A nanobody against an S24/S26 family peptidase

A tryptophan on a strand, in a site otherwise rich in leucines, is the most distinctive residue of the surface considered here. It belongs to an S24/S26 family peptidase from Actinomycetes, of which the sequence shown may be a single domain. Every structure and outcome below was computed by a model that predicts protein structure, and real binding may differ.

Target sequence: MGLARVVGASMQPTLRAGDLLLVSYRRPPAVGGLVVARFADGTIAVKRAAEERQTRTGEPGWWLLSDNAAEGVDSRHRGVVGHAEVIAVPLARLWPRPRLL

Starting nanobody sequence: EVQLLESGGGLVQPGGSLRLSCAASGFIPPFTLESWVRQAPGKGPEWVSGIFVSSGDAYYAASVKGRFTISRDNSKNTLYLQMNSLRAEDTAVYYCARYTLYGGRLYRAPRGQGTLVTVSS

Predicted starting complex, target first:
């Protein structure tokens, strides 16, 4: 288990900057669920796992999207994110308003 | 039923230090996060710091990092907040909070009445 703080507006209205998330390092991602992932440029971000896709080499991965289409960089810009680059799965927002995710 | 009791607040000059305590009774499940939250007069509540009970991993809001230290004495079931280099903007009522994720549900313990910290010259 760990904590992550949301920065930026890319996941509005689902998550807002300053939201404090409880995350699991062991839980597998689900289609339509949230993930914390590392993109190729080293950026760590919270995104939505919209669908499973394969990389160009046939390896499994995720098509990750911002919930706020006007903000942030996602798989439309950087392609499929491999399973190894999924760091954690958000389970709940603890702050400011507690909610299961 | 578990109750949380905050103590250790008081009046202190800028640059001073205080240690807050939060006593809890009862069993603490392994997936529990204990936190400090503060509310300044006329403002909304602000999350300050948290610690995972089983791992001891600690987290801080940017406004207090490097000045505050969260810790826990497991033998006394007591949460602490060591506050150093206090500033006027740290003036608030401080509450402890406990969150437990169990069986796919999120539980939050009822908070206590809090403890007042006043930083004034």
């Amino acid at each position: 288990m760990g904590l992550a703080r949301v920065v930026g507006a890319s996941m509005q209205p689902t998550l807002r900057a300053g939201d404090l998330l409880l995350v699991s390092y062991r839980r597998p991602p689900a289609v339509g669920g949230l993930v914390v992932a590392r993109f190729a440029d080293g950026t760590i971000a919270v995104k939505r796992a919209a669908e499973e896709r394969q990389t160009r080499t046939g390896e499994p991965g995720w098509w990750l999207l911002s919930d706020n289409a006007a903000e942030g960089v996602d798989s439309r810009h950087r392609g499929v994110v491999g399973h190894a680059e999924v760091i954690a799965v958000p389970l709940a927002r603890l702050w400011p308003r507690p909610r299961l995710l | 039923e578990v109750q949380l009791l905050e103590s250790g607040g008081g009046l202190v000059q800028p640059g001073g230090s205080l240690r807050l305590s939060c006593a809890a009774s009862g069993f603490i499940p392994p997936f529990t996060l204990e936190s400090w939250v503060r509310q300044a007069p006329g403002k909304g509540p602000e999350w300050v710091s948290g610690i995972f009970v089983s791992s001891g991993d600690a987290y801080y809001a940017a406004s207090v990092k490097g000045r505050f230290t969260i810790s826990r004495d497991n033998s006394k079931n007591t949460l602490y907040l060591q506050m150093n280099s206090l500033r006027a903007e740290d003036t608030a009522v401080y509450y402890c909070a406990r969150y437990t994720l169990y069986g796919g549900r999120l539980y939050r313990a009822p908070r206590g009445q809090g403890t007042l910290v006043t930083v004034s010259s």

Residues are numbered sequentially along each chain, without an antibody numbering scheme. In the starting complex, the tryptophan, target W95, lay against binder framework residues V37, P45 and W47, and W47 also reached target L3 and L20. The binder loops CDR1 and CDR2 covered target M1, G2, L3 and L22, while CDR3 met target L22, L91, L94, P98 and L100. Each mutant carried one swap and was compared with the reference, the best design up to that point, which was initially the starting nanobody.

The first mutant carried L106→W in CDR3, where the binder's leucine rested against target L94, P98 and L100. The swap was predicted to diminish binding greatly. The model could not place this mutant reliably, so its contacts are unknown, but an indole may be too bulky for the space the leucine occupied.

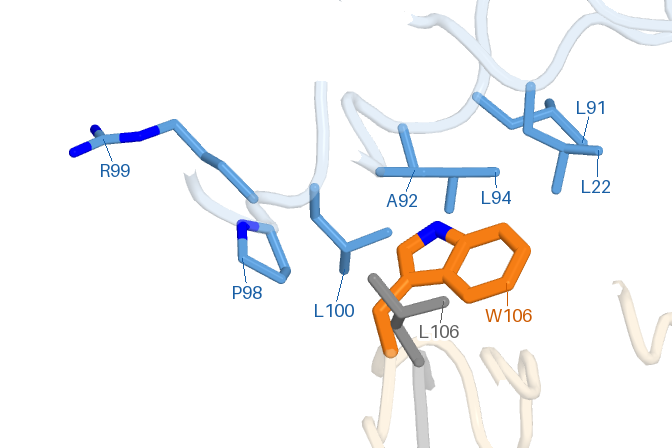
Binder L106→W, with the old side chain in gray, the new one in orange, and target residues including L94, P98 and L100 in blue. Only one of the repeated predictions is pictured each time, with dashes for its possible hydrogen bonds; the text counts only contacts that most of the models share.

L106→F set a smaller aromatic side chain in place of the same leucine. Its predicted effect was negative, though less severe. Again no trustworthy arrangement of the complex emerged, and the milder penalty only suggests that extra bulk was part of the trouble.

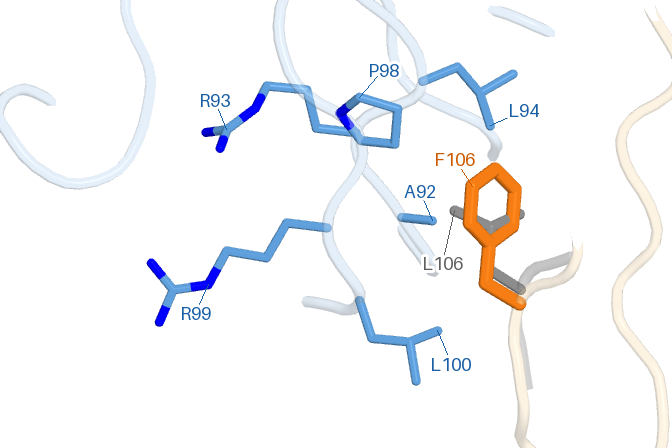
Binder L106→F beside target L94, P98, R99 and L100.

Elsewhere in CDR3, Y99→F removed the hydroxyl from a binder tyrosine that lay against target L94. The calculation favored this mutant, and it became the reference. The phenylalanine kept the contact with L94 and added no other. A plausible reason for the gain is that a hydroxyl is costly to strip of water beside a leucine side chain, which offers no hydrogen bond in return.

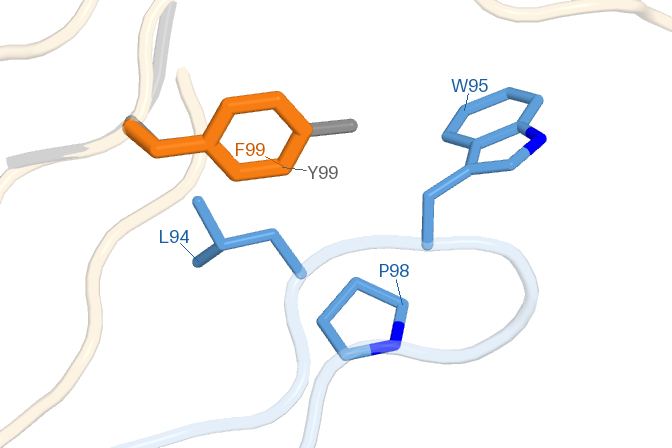
Binder Y99→F with target L94, W95 and P98.

With F99 in place, L106→F was tried again on the binder leucine that spanned target L94, P98 and L100. The mutant was inferior by the score. This time the contacts could be read: the ring touched all three residues, but binder L101 lost its contacts with target L22 and L91. Making room for the ring probably displaced another part of CDR3, so a swap that looked conservative locally had a cost further along the loop.

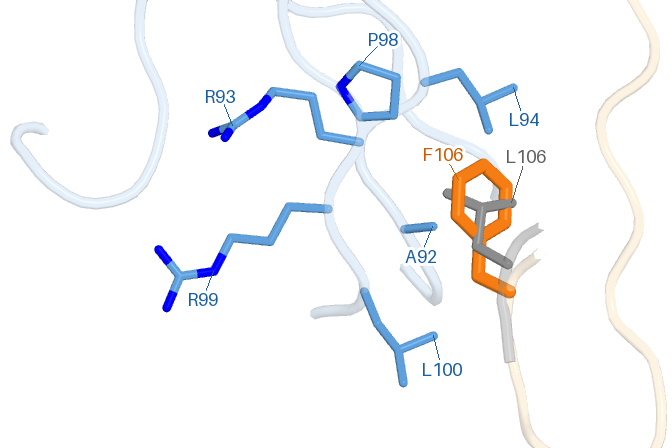
L106→F in the binder carrying F99, near target L94, P98 and L100.

In CDR2, F52→S substituted a small polar side chain for a binder ring that touched target M1, G2, L3 and L22. The change was predicted to be strongly deleterious. The model reached no dependable placement of the binder. Serine presumably could not supply the broad nonpolar surface that had bridged the target's first residues and L22.

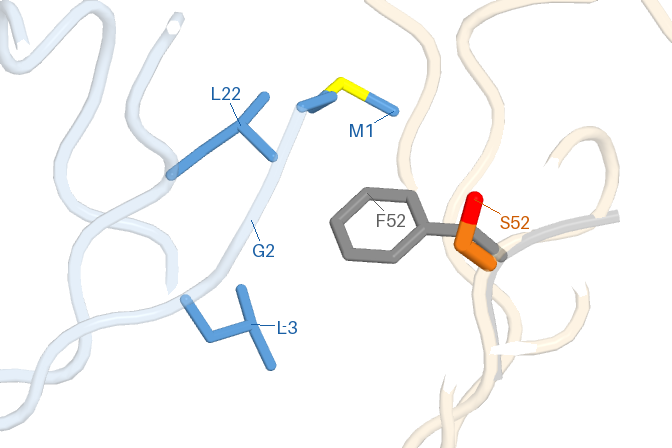
Binder F52→S facing target M1, G2, L3 and L22.

L106→T shortened the binder side chain lying on target L94, P98 and L100 and gave it a hydroxyl. This swap was disfavored by the calculation. Threonine retained only L100, and binder F52 lost touch with target M1. Taken with the aromatic swaps, the result suggests that leucine was long enough to span this patch without crowding it.

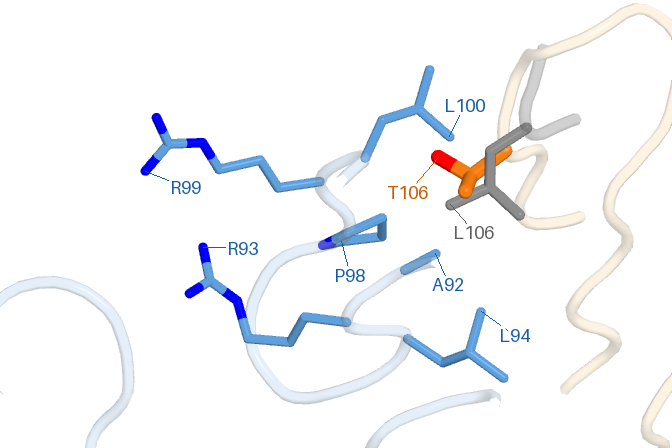
Binder L106→T shown with target L94, P98 and L100.

R108→V replaced a CDR3 arginine that only grazed target W95. The swap was predicted to boost binding, and V108 joined F99 in the reference. The valine settled against target P98. A proline ring presents a small hydrocarbon surface, which likely suited a compact nonpolar partner better than a long, flexible, charged one.

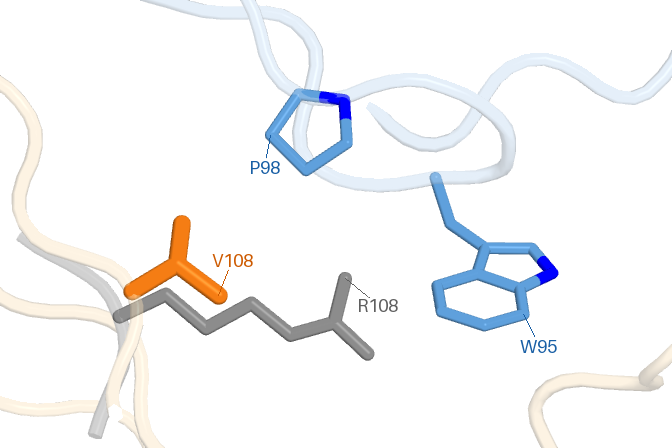
Binder R108→V next to target W95 and P98.

V108→Y then exchanged that valine, with its contact to target P98, for a large aromatic residue. The predicted effect was negative. Tyrosine still met P98 but found no further partner, so its added bulk and hydroxyl may have brought a cost with nothing to offset it.

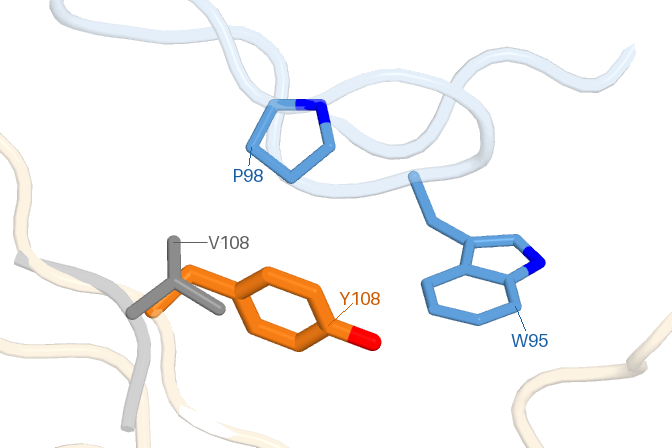
Binder V108→Y with target W95 and P98.

F99→D introduced a carboxylate where the binder's phenyl ring leaned on target L94. By the score, this mutant was far inferior. Aspartate remained in contact with L94, and binder L33 now reached that residue as well. Contact alone was therefore a poor guide, and the likely penalty was that of holding a charge against a nonpolar side chain.

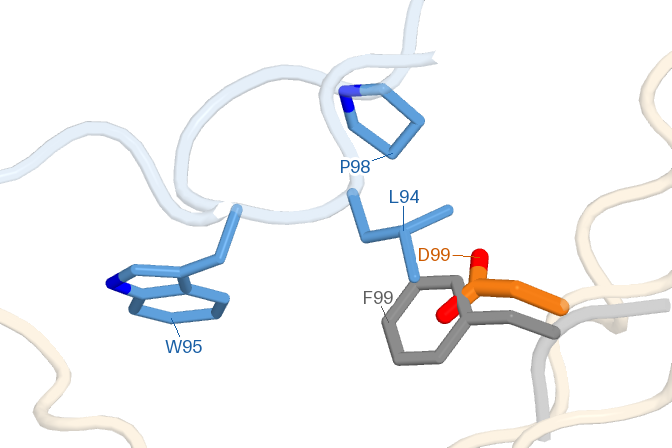
Binder F99→D near target L94, W95 and P98.

Binder L101 in CDR3 touched target L22 and L91, and L101→N replaced it with an amide of similar size. Binding was predicted to diminish. Asparagine held on to L22 but lost L91, while binder L106 picked up target A92. The two target leucines probably made poor neighbors for a group that needs hydrogen bonds.

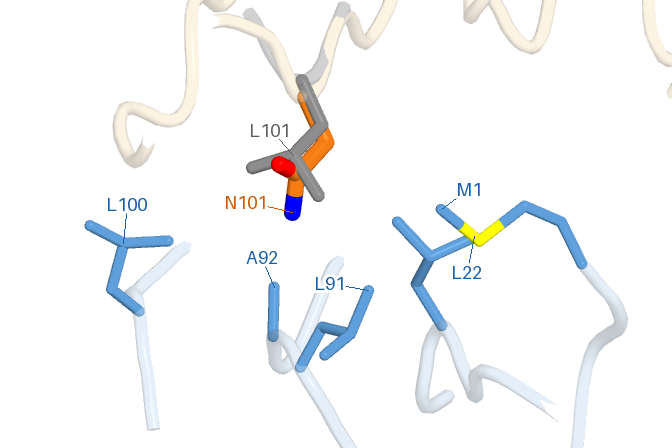
Binder L101→N among target L22, L91 and A92.

F99→M kept the binder's partner for target L94 nonpolar but traded its ring for a flexible chain. The calculation disfavored the swap, although less than it had aspartate. Methionine also touched L94. Across the residues tried here, avoiding a charge seemed to matter most, with a further advantage for a rigid ring that bore no hydroxyl.

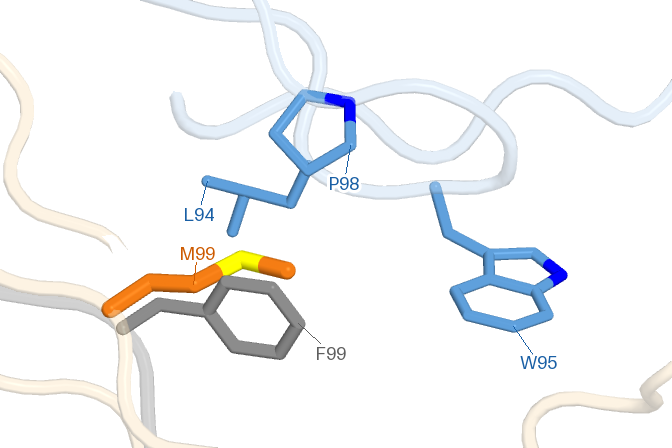
Binder F99→M beside target L94, W95 and P98.

G104→E added an acidic side chain to a CDR3 glycine that made only glancing contact with target L100. It was predicted to be deleterious. Glutamate touched L100 just as lightly, so the contacts do not explain the result. Glycine allows backbone angles that other residues resist, and the loop may have relied on that freedom.

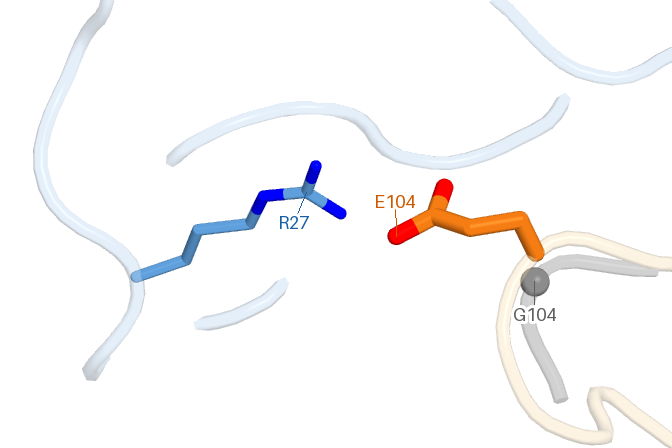
Binder G104→E shown with target R27.

In CDR1, L33→Y enlarged a binder residue that sat against target L3. The mutant proved inferior by the score. Tyrosine kept L3 and reached target L94, and binder F99 gained target P98, but binder L106 came away from target L94 and L100. The larger residue appears to have won its new contact at the expense of the existing CDR3 packing.

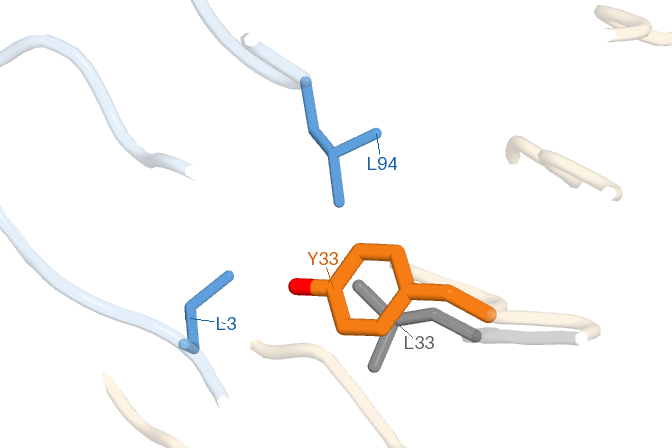
Binder L33→Y with target L3 and L94.

V108→E put a negative charge at the binder position resting on target P98. This was predicted to diminish binding. Glutamate merely brushed the proline, and a new contact between binder R111 and target W95 did not make up the difference. Valine had now outranked arginine, tyrosine and glutamate, consistent with a preference for a small hydrocarbon side chain.

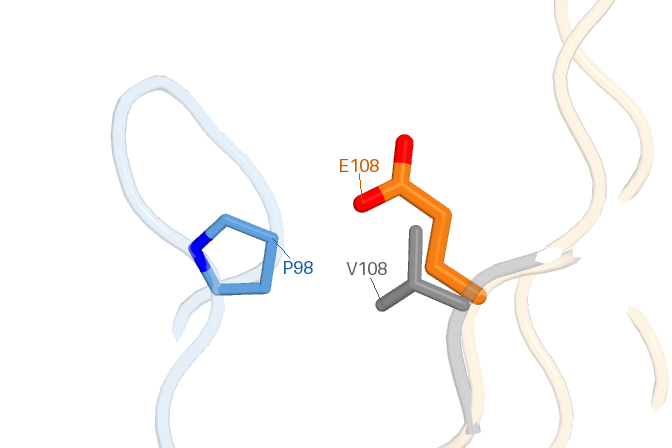
Binder V108→E next to target P98.

F31→I exchanged a CDR1 ring lying on target M1 for a branched aliphatic side chain. The predicted effect was positive, and I31 was carried into the reference alongside F99 and V108. Isoleucine touched the same methionine, so the contact itself leaves the gain unexplained. The smaller side chain may simply have fitted more easily against the end of the target chain.

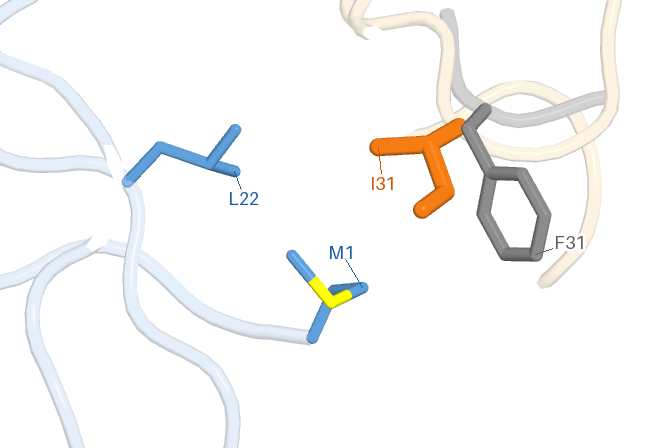
Binder F31→I near target M1 and L22.

Binder Y59 in CDR2 by now touched target G2 as well as L3, and Y59→I made it a branched aliphatic residue. The calculation strongly disfavored this mutant. Isoleucine kept L3 but lost G2, while binder L106 gained target A92. A glycine leaves its backbone exposed, and a flat ring can probably lie along that surface as a branched chain cannot.

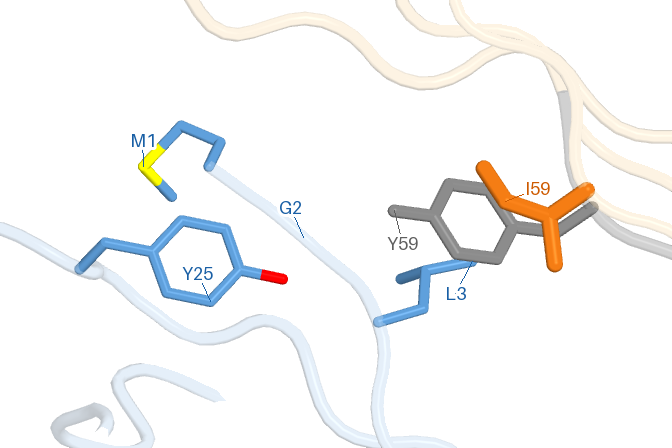
Binder Y59→I with target M1, G2, L3 and Y25.

Y59→V placed a still shorter side chain where the tyrosine covered target G2 and L3. It was predicted to be deleterious, though less so than isoleucine. Valine likewise retained only L3, supporting the idea that the tyrosine was needed to reach G2. The contacts do not make clear why isoleucine fared worse.

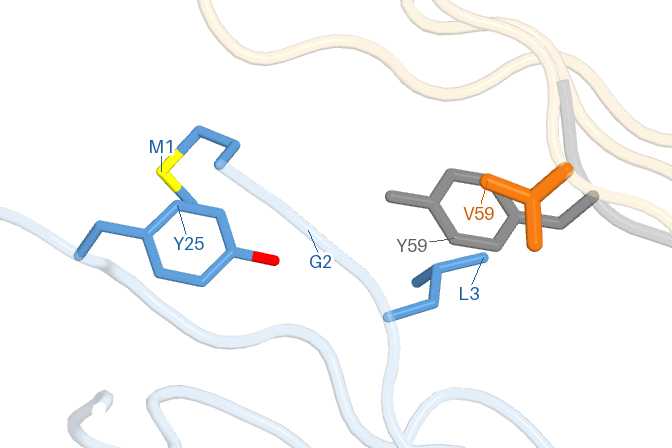
Binder Y59→V beside target M1, G2, L3 and Y25.

F52→R replaced the binder ring spanning target M1, G2, L3 and L22 with a long, positively charged side chain. The predicted effect was strongly negative. As with serine, the binder's position on the target was too uncertain for contacts to be assigned. Since both a small polar residue and a large charged one fared badly, this position probably depended on nonpolar surface, for which length was no substitute.

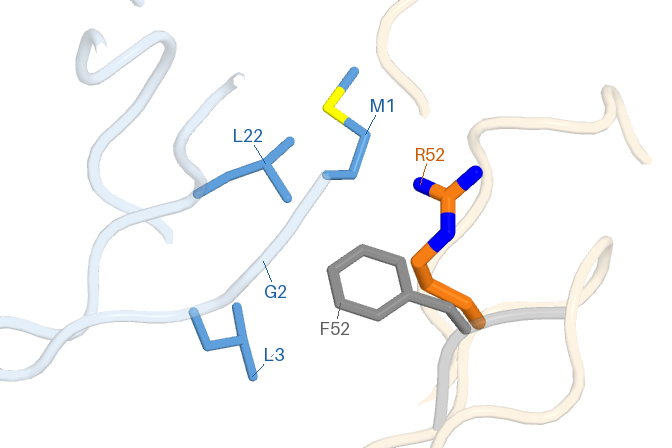
Binder F52→R facing target M1, G2, L3 and L22.

The best design overall combined F31→I, Y99→F and R108→V. It was far superior to the starting nanobody by the score, and its interface was predicted with moderate confidence.

Final nanobody sequence: EVQLLESGGGLVQPGGSLRLSCAASGFIPPITLESWVRQAPGKGPEWVSGIFVSSGDAYYAASVKGRFTISRDNSKNTLYLQMNSLRAEDTAVYYCARFTLYGGRLYVAPRGQGTLVTVSS

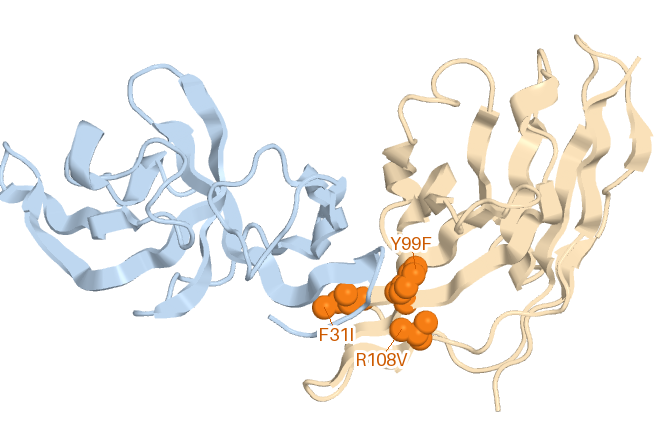
The whole final complex, with the target in pale blue, the binder in pale orange, and the side chains that differ from the start as orange spheres.

For this target, the predictions favored a largely nonpolar binding face with side chains closely matched in size to their partners. Aromatic rings were preferred at three binder positions: F52 across target M1, G2, L3 and L22, Y59 along target G2 and L3, and F99 on target L94. Aliphatic residues were preferred around them, with binder I31 on target M1, L33 on L3, L101 on L22 and L91, V108 on P98, and L106 across L94, P98, R99 and L100. Glycine was favored over glutamate at binder position 104. The framework residues V37, P45 and W47 met target W95 in both the starting and final designs, but they were never varied, so their preferences remain untested.

The calculations argued against the charged or small polar residues tried at binder positions 52, 99, 101, 106 and 108, against aromatic bulk at 33, 106 and 108, and against branched aliphatic residues at 59. They also gave little reason to pursue new contacts for their own sake, since several mutants that gained one were still predicted to bind less well.